# Minibinder design review: macrophage migration inhibitory factor

The target was macrophage migration inhibitory factor from Acanthomorphata.

Target sequence: MPMFTVNTNVAKDAVPAAFLSEATSELAKALRKPAQYVAVQVNPDRMMVFGGKDDPCALCHLGSIGSISGSQEKYTKLLSGLLEKHLGISPDRVYISFEDMAAANVGWNNSTFG

Starting minibinder: DSSFDEAEFRERARAIKRILREADNADGEEEDELFELYEELFEEFAEDFRANGGDPRELFRWFILD

Computed backbone of the complex, before any changes:
Amino acid sequence: MPMFTVNTNVAKDAVPAAFLSEATSELAKALRKPAQYVAVQVNPDRMMVFGGKDDPCALCHLGSIGSISGSQEKYTKLLSGLLEKHLGISPDRVYISFEDMAAANVGWNNSTFG
Amino acid sequence: DSSFDEAEFRERARAIKRILREADNADGEEEDELFELYEELFEEFAEDFRANGGDPRELFRWFILD
Repeated sequence: MPMFTVNTNVAKDAVPAAFLSEATSELAKALRKPAQYVAVQVNPDRMMVFGGKDDPCALCHLGSIGSISGSQEKYTKLLSGLLEKHLGISPDRVYISFEDMAAANVGWNNSTFG
Repeated sequence: DSSFDEAEFRERARAIKRILREADNADGEEEDELFELYEELFEEFAEDFRANGGDPRELFRWFILD
């Protein structure tokens, strides 16, 4: 179950309407998982600095049950490209943490996947 | 529901997942078209599976975990 979260100092009104849907479809394709199992969240207007500067930046997380190991560099390129294209954030001002989650540790529909 | 035919649904799932393998060997527009087909077939499968009493966690195991 892919979960993608973006925390950014980019203003809410500068986030394109299509960003959430494009991130969803691109992640579904990259992780080879149905789009209906993908969740994307953007938190704009955050008080943030990167390297002590308040230029556009982001702190991100991508969690998934599988499909993480061995592919982190590929996802970094994909997600940094989306952030640059849609939010104007330079790739060198983004950190992405990755989590390969155990199925038993992901709750959904009143149960877990384990 | 005792009418669930796991073997039939497993064979359908394998056929749908072969489309993902084709997408892995394609690029650009062909890869995109194959993934869209996979998603369409997955949605049809999931609806049938639930309507026949399939366990939603088995959907996940068949398409996400393996």

All structures and binding effects here were computed rather than measured, and may be mistaken.

## 1. Glu39Tyr

Glu39, in the binder's second helix, hydrogen-bonded to the backbone of target Ala35. The verdict on the tyrosine variant was worse predicted binding, so the starting design remained the current lead. No reliable pose emerged. The ring may have been too bulky so near the target's backbone.

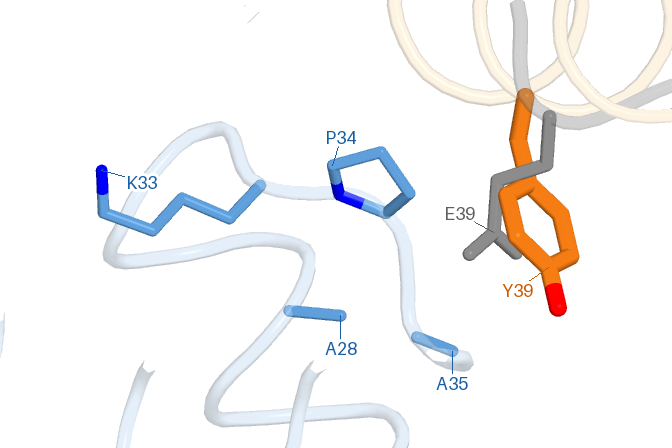
Glu39Tyr near target Pro34 and Ala35, with the old side chain gray, the new one orange and target residues blue. Dashes in these pictures mark polar contacts in a single prediction; a bond that most other predictions lack is treated as absent in the text.

## 2. Glu39Asp

This mutation shortened the same glutamate that bonded to target Ala35. Relative to the current lead, it seemed to leave predicted complex formation unaffected, and was not kept. Aspartate preserved the backbone hydrogen bond, apparently having enough reach.

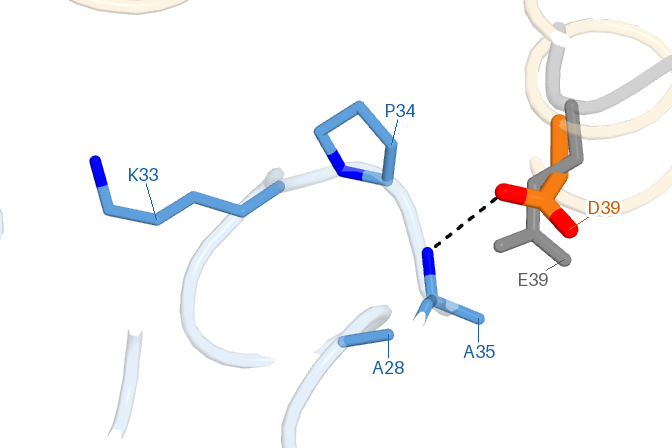
Glu39Asp near target Pro34 and Ala35.

## 3. Leu20Asp

Leu20, in the binder's first helix, rested against target Arg32. Predicted binding after Leu20Asp was weaker, and the mutation was dropped. The complex could not be modelled with confidence. Although aspartate complements arginine's charge, nonpolar contact may have mattered more here.

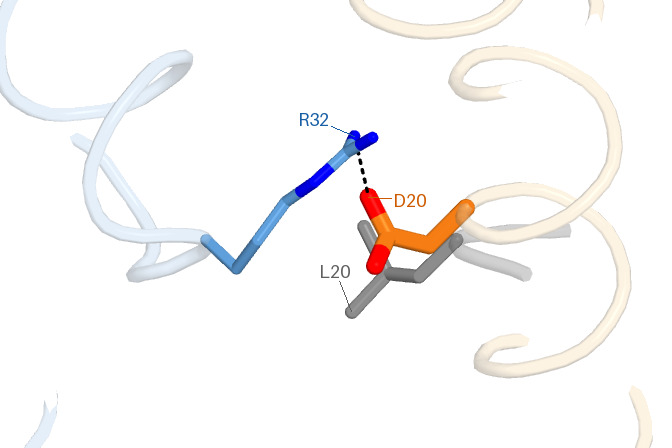
Leu20Asp beside target Arg32.

## 4. Pro56Phe

Pro56, in the binder's third helix, touched target Trp108. The predicted interaction with the phenylalanine variant was essentially unaffected, and the current lead stood. The ring reached target Trp108, Ser111 and Phe113, while binder Phe42 lost contact with target Gln36. The gains and loss may have cancelled.

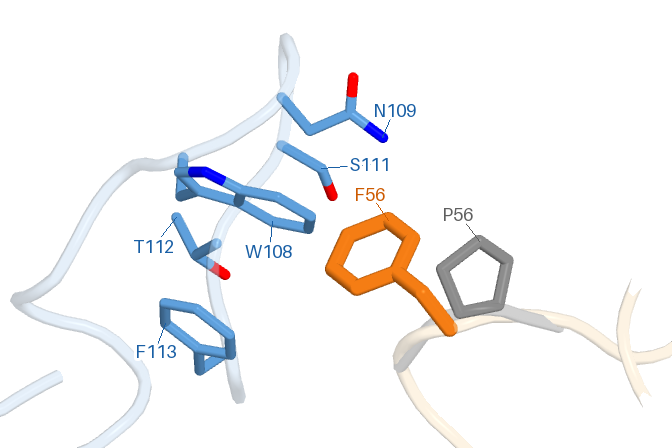
Pro56Phe near target Trp108, Ser111 and Phe113.

## 5. Glu43Thr

Glu43, in the binder's second helix, only grazed target Gln36. With threonine, predicted binding held steady, and the mutation was not adopted. Threonine was equally peripheral, which probably explained the tolerance. Elsewhere, binder Glu31 gained packing against target Arg32.

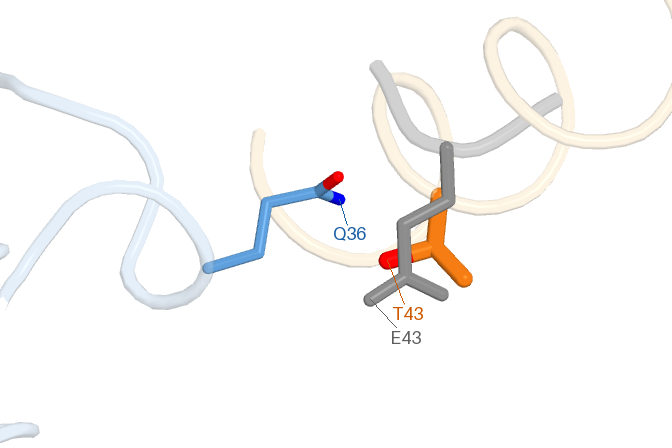
Glu43Thr beside target Gln36.

## 6. Asp24Glu

Asp24, in the binder's first helix, formed a salt bridge with target Arg32. The glutamate variant was predicted to bind worse and was set aside. It gave no dependable pose. Since the charge was unchanged, the extra methylene may have misplaced the carboxylate.

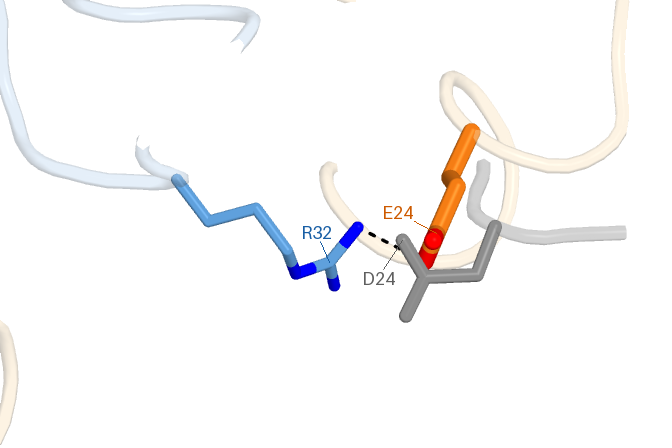
Asp24Glu beside target Arg32.

## 7. Glu39Gln

This mutation swapped acid for amide at the binder's hydrogen bond to target Ala35. Relative to the current lead, it appeared to favor complex formation in the model, and the variant became the new lead.

Gln39 kept the backbone bond, packed against Ala35 and added a hydrogen bond to target Gln36. Binder Phe60 and Ile64 also reached target Tyr37, and binder Glu31 packed against target Arg32. An amide can both donate and accept hydrogen bonds, and is easier to bury than a charge. That may explain its advantage over both acids, while its slender shape avoided tyrosine's bulk.

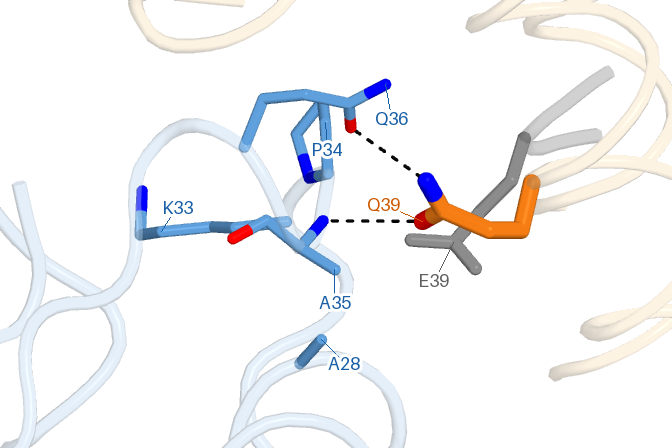
Glu39Gln near target Ala35 and Gln36.

## 8. Tyr38Val

Tyr38, in the binder's second helix, lay against target Pro34. Binding after Tyr38Val was computed to be weaker, so tyrosine stayed. No trustworthy pose was found. Aromatic rings stack well on proline, and valine probably could not cover the same surface.

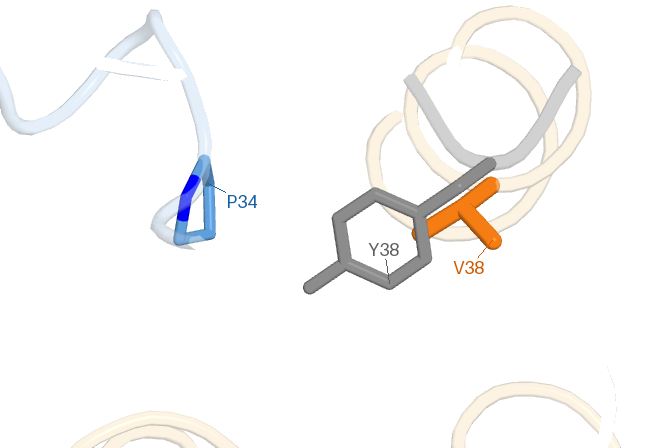
Tyr38Val beside target Pro34.

## 9. Phe35Ala

Phe35, in the binder's second helix, spanned target Ala28, Lys29 and Arg32. The modelled interaction was largely unaffected by alanine, and the current lead was retained.

Of those partners, alanine touched only Lys29, and binder Ile64 lost target Met1. However, binder Gln39 gained a hydrogen bond to the backbone of target Lys33, and binder Gln39 and Phe63 both met target Pro34. These contacts may have compensated for the missing ring.

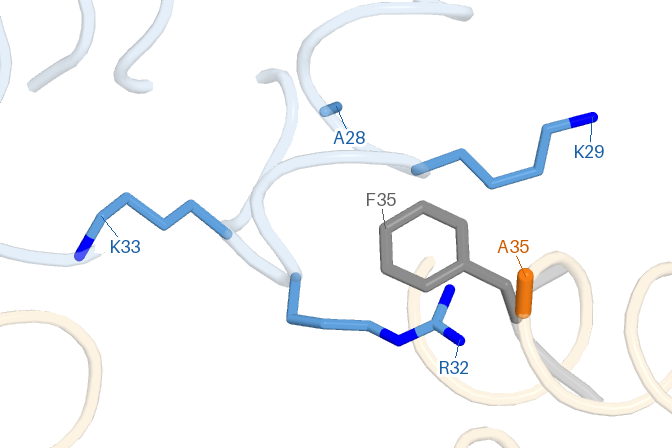
Phe35Ala near target Ala28, Lys29 and Arg32.

## 10. Phe42Leu + Glu43Asp

In the binder's second helix, Phe42 packed against target Pro34, Gln36 and Tyr37, while Glu43 brushed Gln36. With both mutations, predicted binding deteriorated sharply, and neither was kept. The pose was too uncertain to assign contacts. Losing the ring was the likelier cause, as position 43 had tolerated threonine, but neither mutation was tested alone.

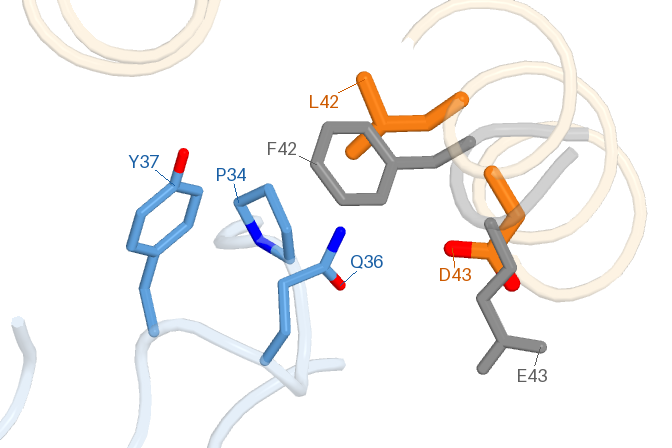
Phe42Leu + Glu43Asp near target Pro34, Gln36 and Tyr37.

## 11. Tyr38Ser

This mutation replaced the binder's ring on target Pro34 with a small polar side chain. The variant came out worse in predicted binding and was discarded. Again there was no credible pose. Neither a hydroxyl nor valine's small nonpolar group had substituted for tyrosine, suggesting that its broad ring mattered.

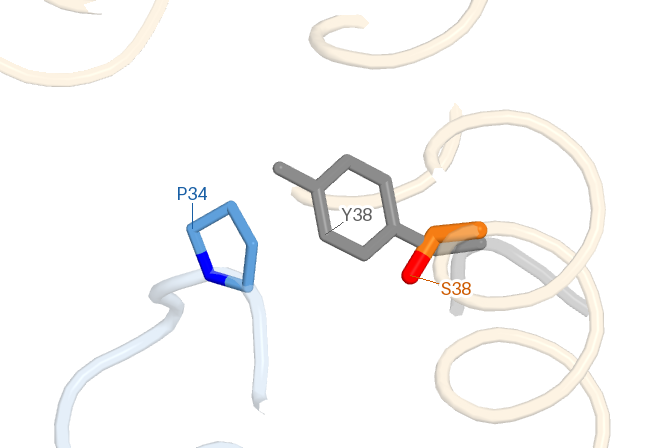
Tyr38Ser beside target Pro34.

## 12. Phe4Glu + Arg57Met

Phe4, in the binder's first helix, had no consistent target contact. Arg57, in the third, hydrogen-bonded to and packed against target Ser111. Relative to the current lead, the pair was predicted to favor complex formation, and both were carried forward.

Glu4 likewise made no lasting contact, whereas Met57 lay against target Trp108, Ser111 and Phe113. Binder Phe63 gained target Pro34, and binder Ile64 made a backbone hydrogen bond to target Lys33 but lost target Met1. Flexible, nonpolar methionine plausibly suited the aromatic patch, although the two mutations were never separated.

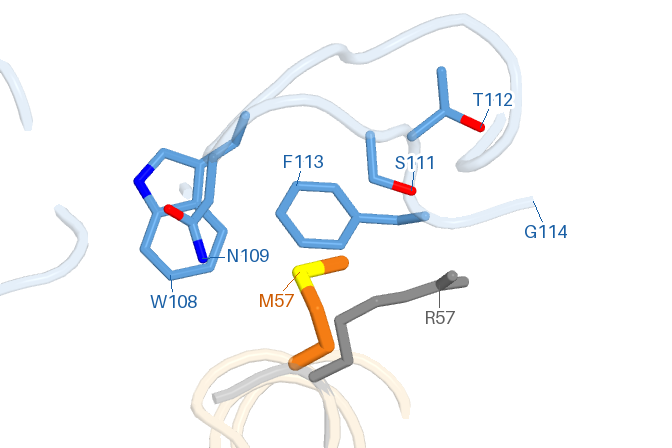
Arg57Met near target Trp108, Ser111 and Phe113.

## 13. Phe60Ala

Phe60, in the binder's third helix, contacted target Met1, Tyr37, Ile65 and Phe113. Predicted binding after Phe60Ala was much stronger, and this variant became the current lead.

Ala60 sat against target Tyr37, Trp108 and Phe113. Binder Arg61 gained packing and a hydrogen bond to the backbone at target Phe113. Binder Ile64 regained target Met1 but stopped packing against target Lys33, and binder Pro56 lost target Trp108. Removing the ring may have let the helix settle more comfortably among the target's own aromatics.

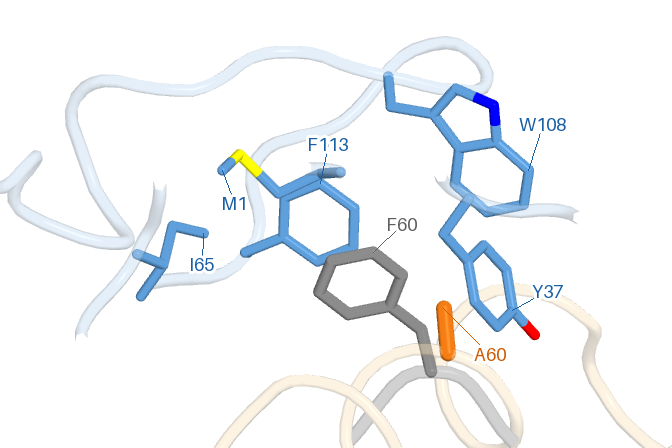
Phe60Ala near target Met1, Tyr37, Ile65, Trp108 and Phe113.

## 14. Ala23Glu

Ala23, in the binder's first helix, hydrogen-bonded through its backbone to target Arg32. The predicted interaction suffered with glutamate, so alanine stayed.

Glu23 formed a salt bridge with Arg32, but binder Glu31 lost its own. Binder Leu20 gained a backbone hydrogen bond to that arginine, and binder Asp32 packed against target Lys29. The added acid seemingly competed for an arginine that already had enough partners.

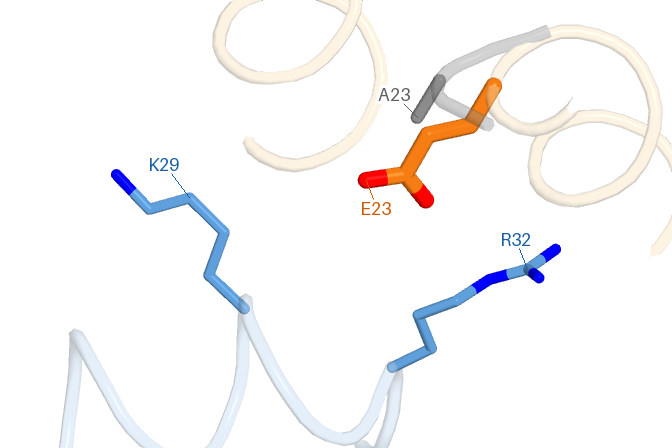
Ala23Glu near target Lys29 and Arg32.

## 15. Glu31Asp + Phe42Val

In the binder's second helix, Glu31 formed a salt bridge with target Arg32, and Phe42 covered target Pro34, Gln36 and Tyr37. Predicted binding deteriorated greatly versus the current lead, and the pair was dropped. Asp31 preserved the bridge, but Val42 reached only Pro34, pointing to lost packing as the likely cause.

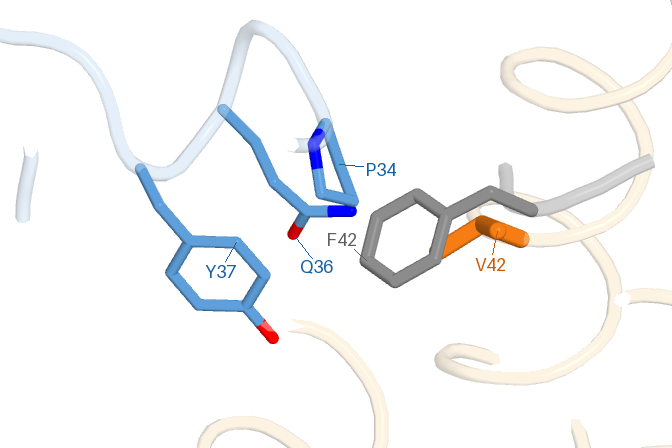
Phe42Val near target Pro34, Gln36 and Tyr37.

## 16. Glu31Asp

Here the binder's Glu31, paired with target Arg32, was shortened on its own. The variant was expected to bind about as well as the current lead, and was not adopted. The salt bridge survived. This implicated Phe42Val in the previous variant's large decline, consistent with the result for the pair containing Phe42Leu.

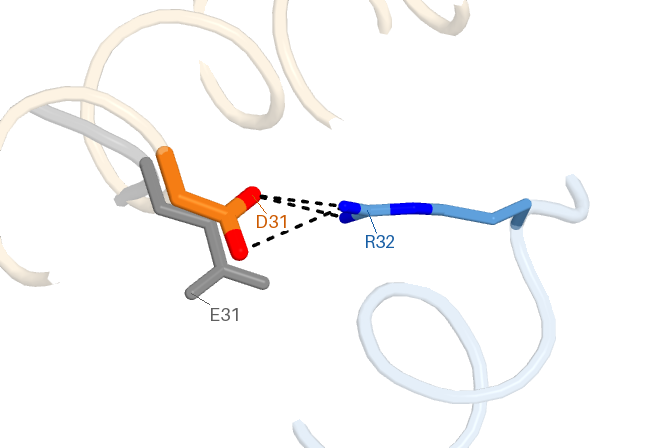
Glu31Asp beside target Arg32.

## 17. Leu20Phe + Glu43Asp

Binder Leu20 packed against target Arg32, while binder Glu43 no longer had a persistent target contact. Relative to the current lead, the pair seemed to disfavor predicted complex formation, and was not kept.

Phe20 still touched Arg32, but binder Phe35 no longer did, and Asp43 only skimmed target Gln36. The larger ring may have crowded the arginine, though a cost from Asp43 could not be excluded.

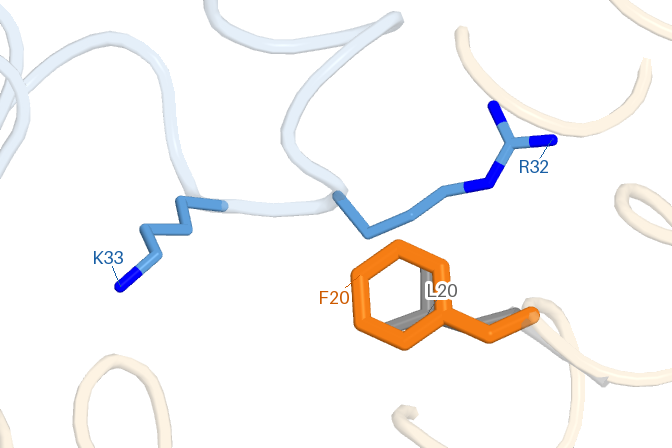
Leu20Phe near target Arg32 and Lys33.

## Final design

The best design was variant 13, carrying Phe4Glu + Glu39Gln + Arg57Met + Phe60Ala. It was predicted to bind far better than the start, with a confidently modelled interface.

Final sequence: DSSEDEAEFRERARAIKRILREADNADGEEEDELFELYQELFEEFAEDFRANGGDPMELARWFILD

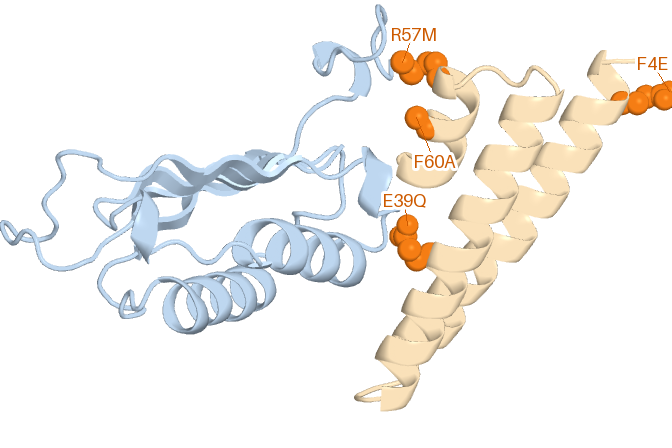
The final complex, with the target pale blue, the binder pale orange and side chains that differ from the start as orange spheres.

## What the predictions favored

Around target Arg32, the predictions favored binder Leu20 for packing, Ala23 with its backbone hydrogen bond, and salt bridges from Asp24 and either acid at position 31. Adding an acid at 20 or 23, or lengthening Asp24, was disfavored. Binder Asp32 paired with target Lys29 but was never varied, and binder Phe35 could give way to alanine.

Along target Pro34 to Tyr37, they favored aromatic rings at binder positions 38 and 42, with glutamine at 39. Every variant that shrank either ring fared worse, as did tyrosine at 39.

Against target Tyr37, Trp108 and Phe113, they favored alanine over phenylalanine at binder position 60, the largest predicted gain. Methionine appeared to suit position 57, though it was tested only alongside Glu4. Binder Arg61 and Ile64, both unvaried, added hydrogen bonds and packing nearby. Extra bulk at 56 brought no predicted benefit, so fit seemed to matter more than size on the third helix.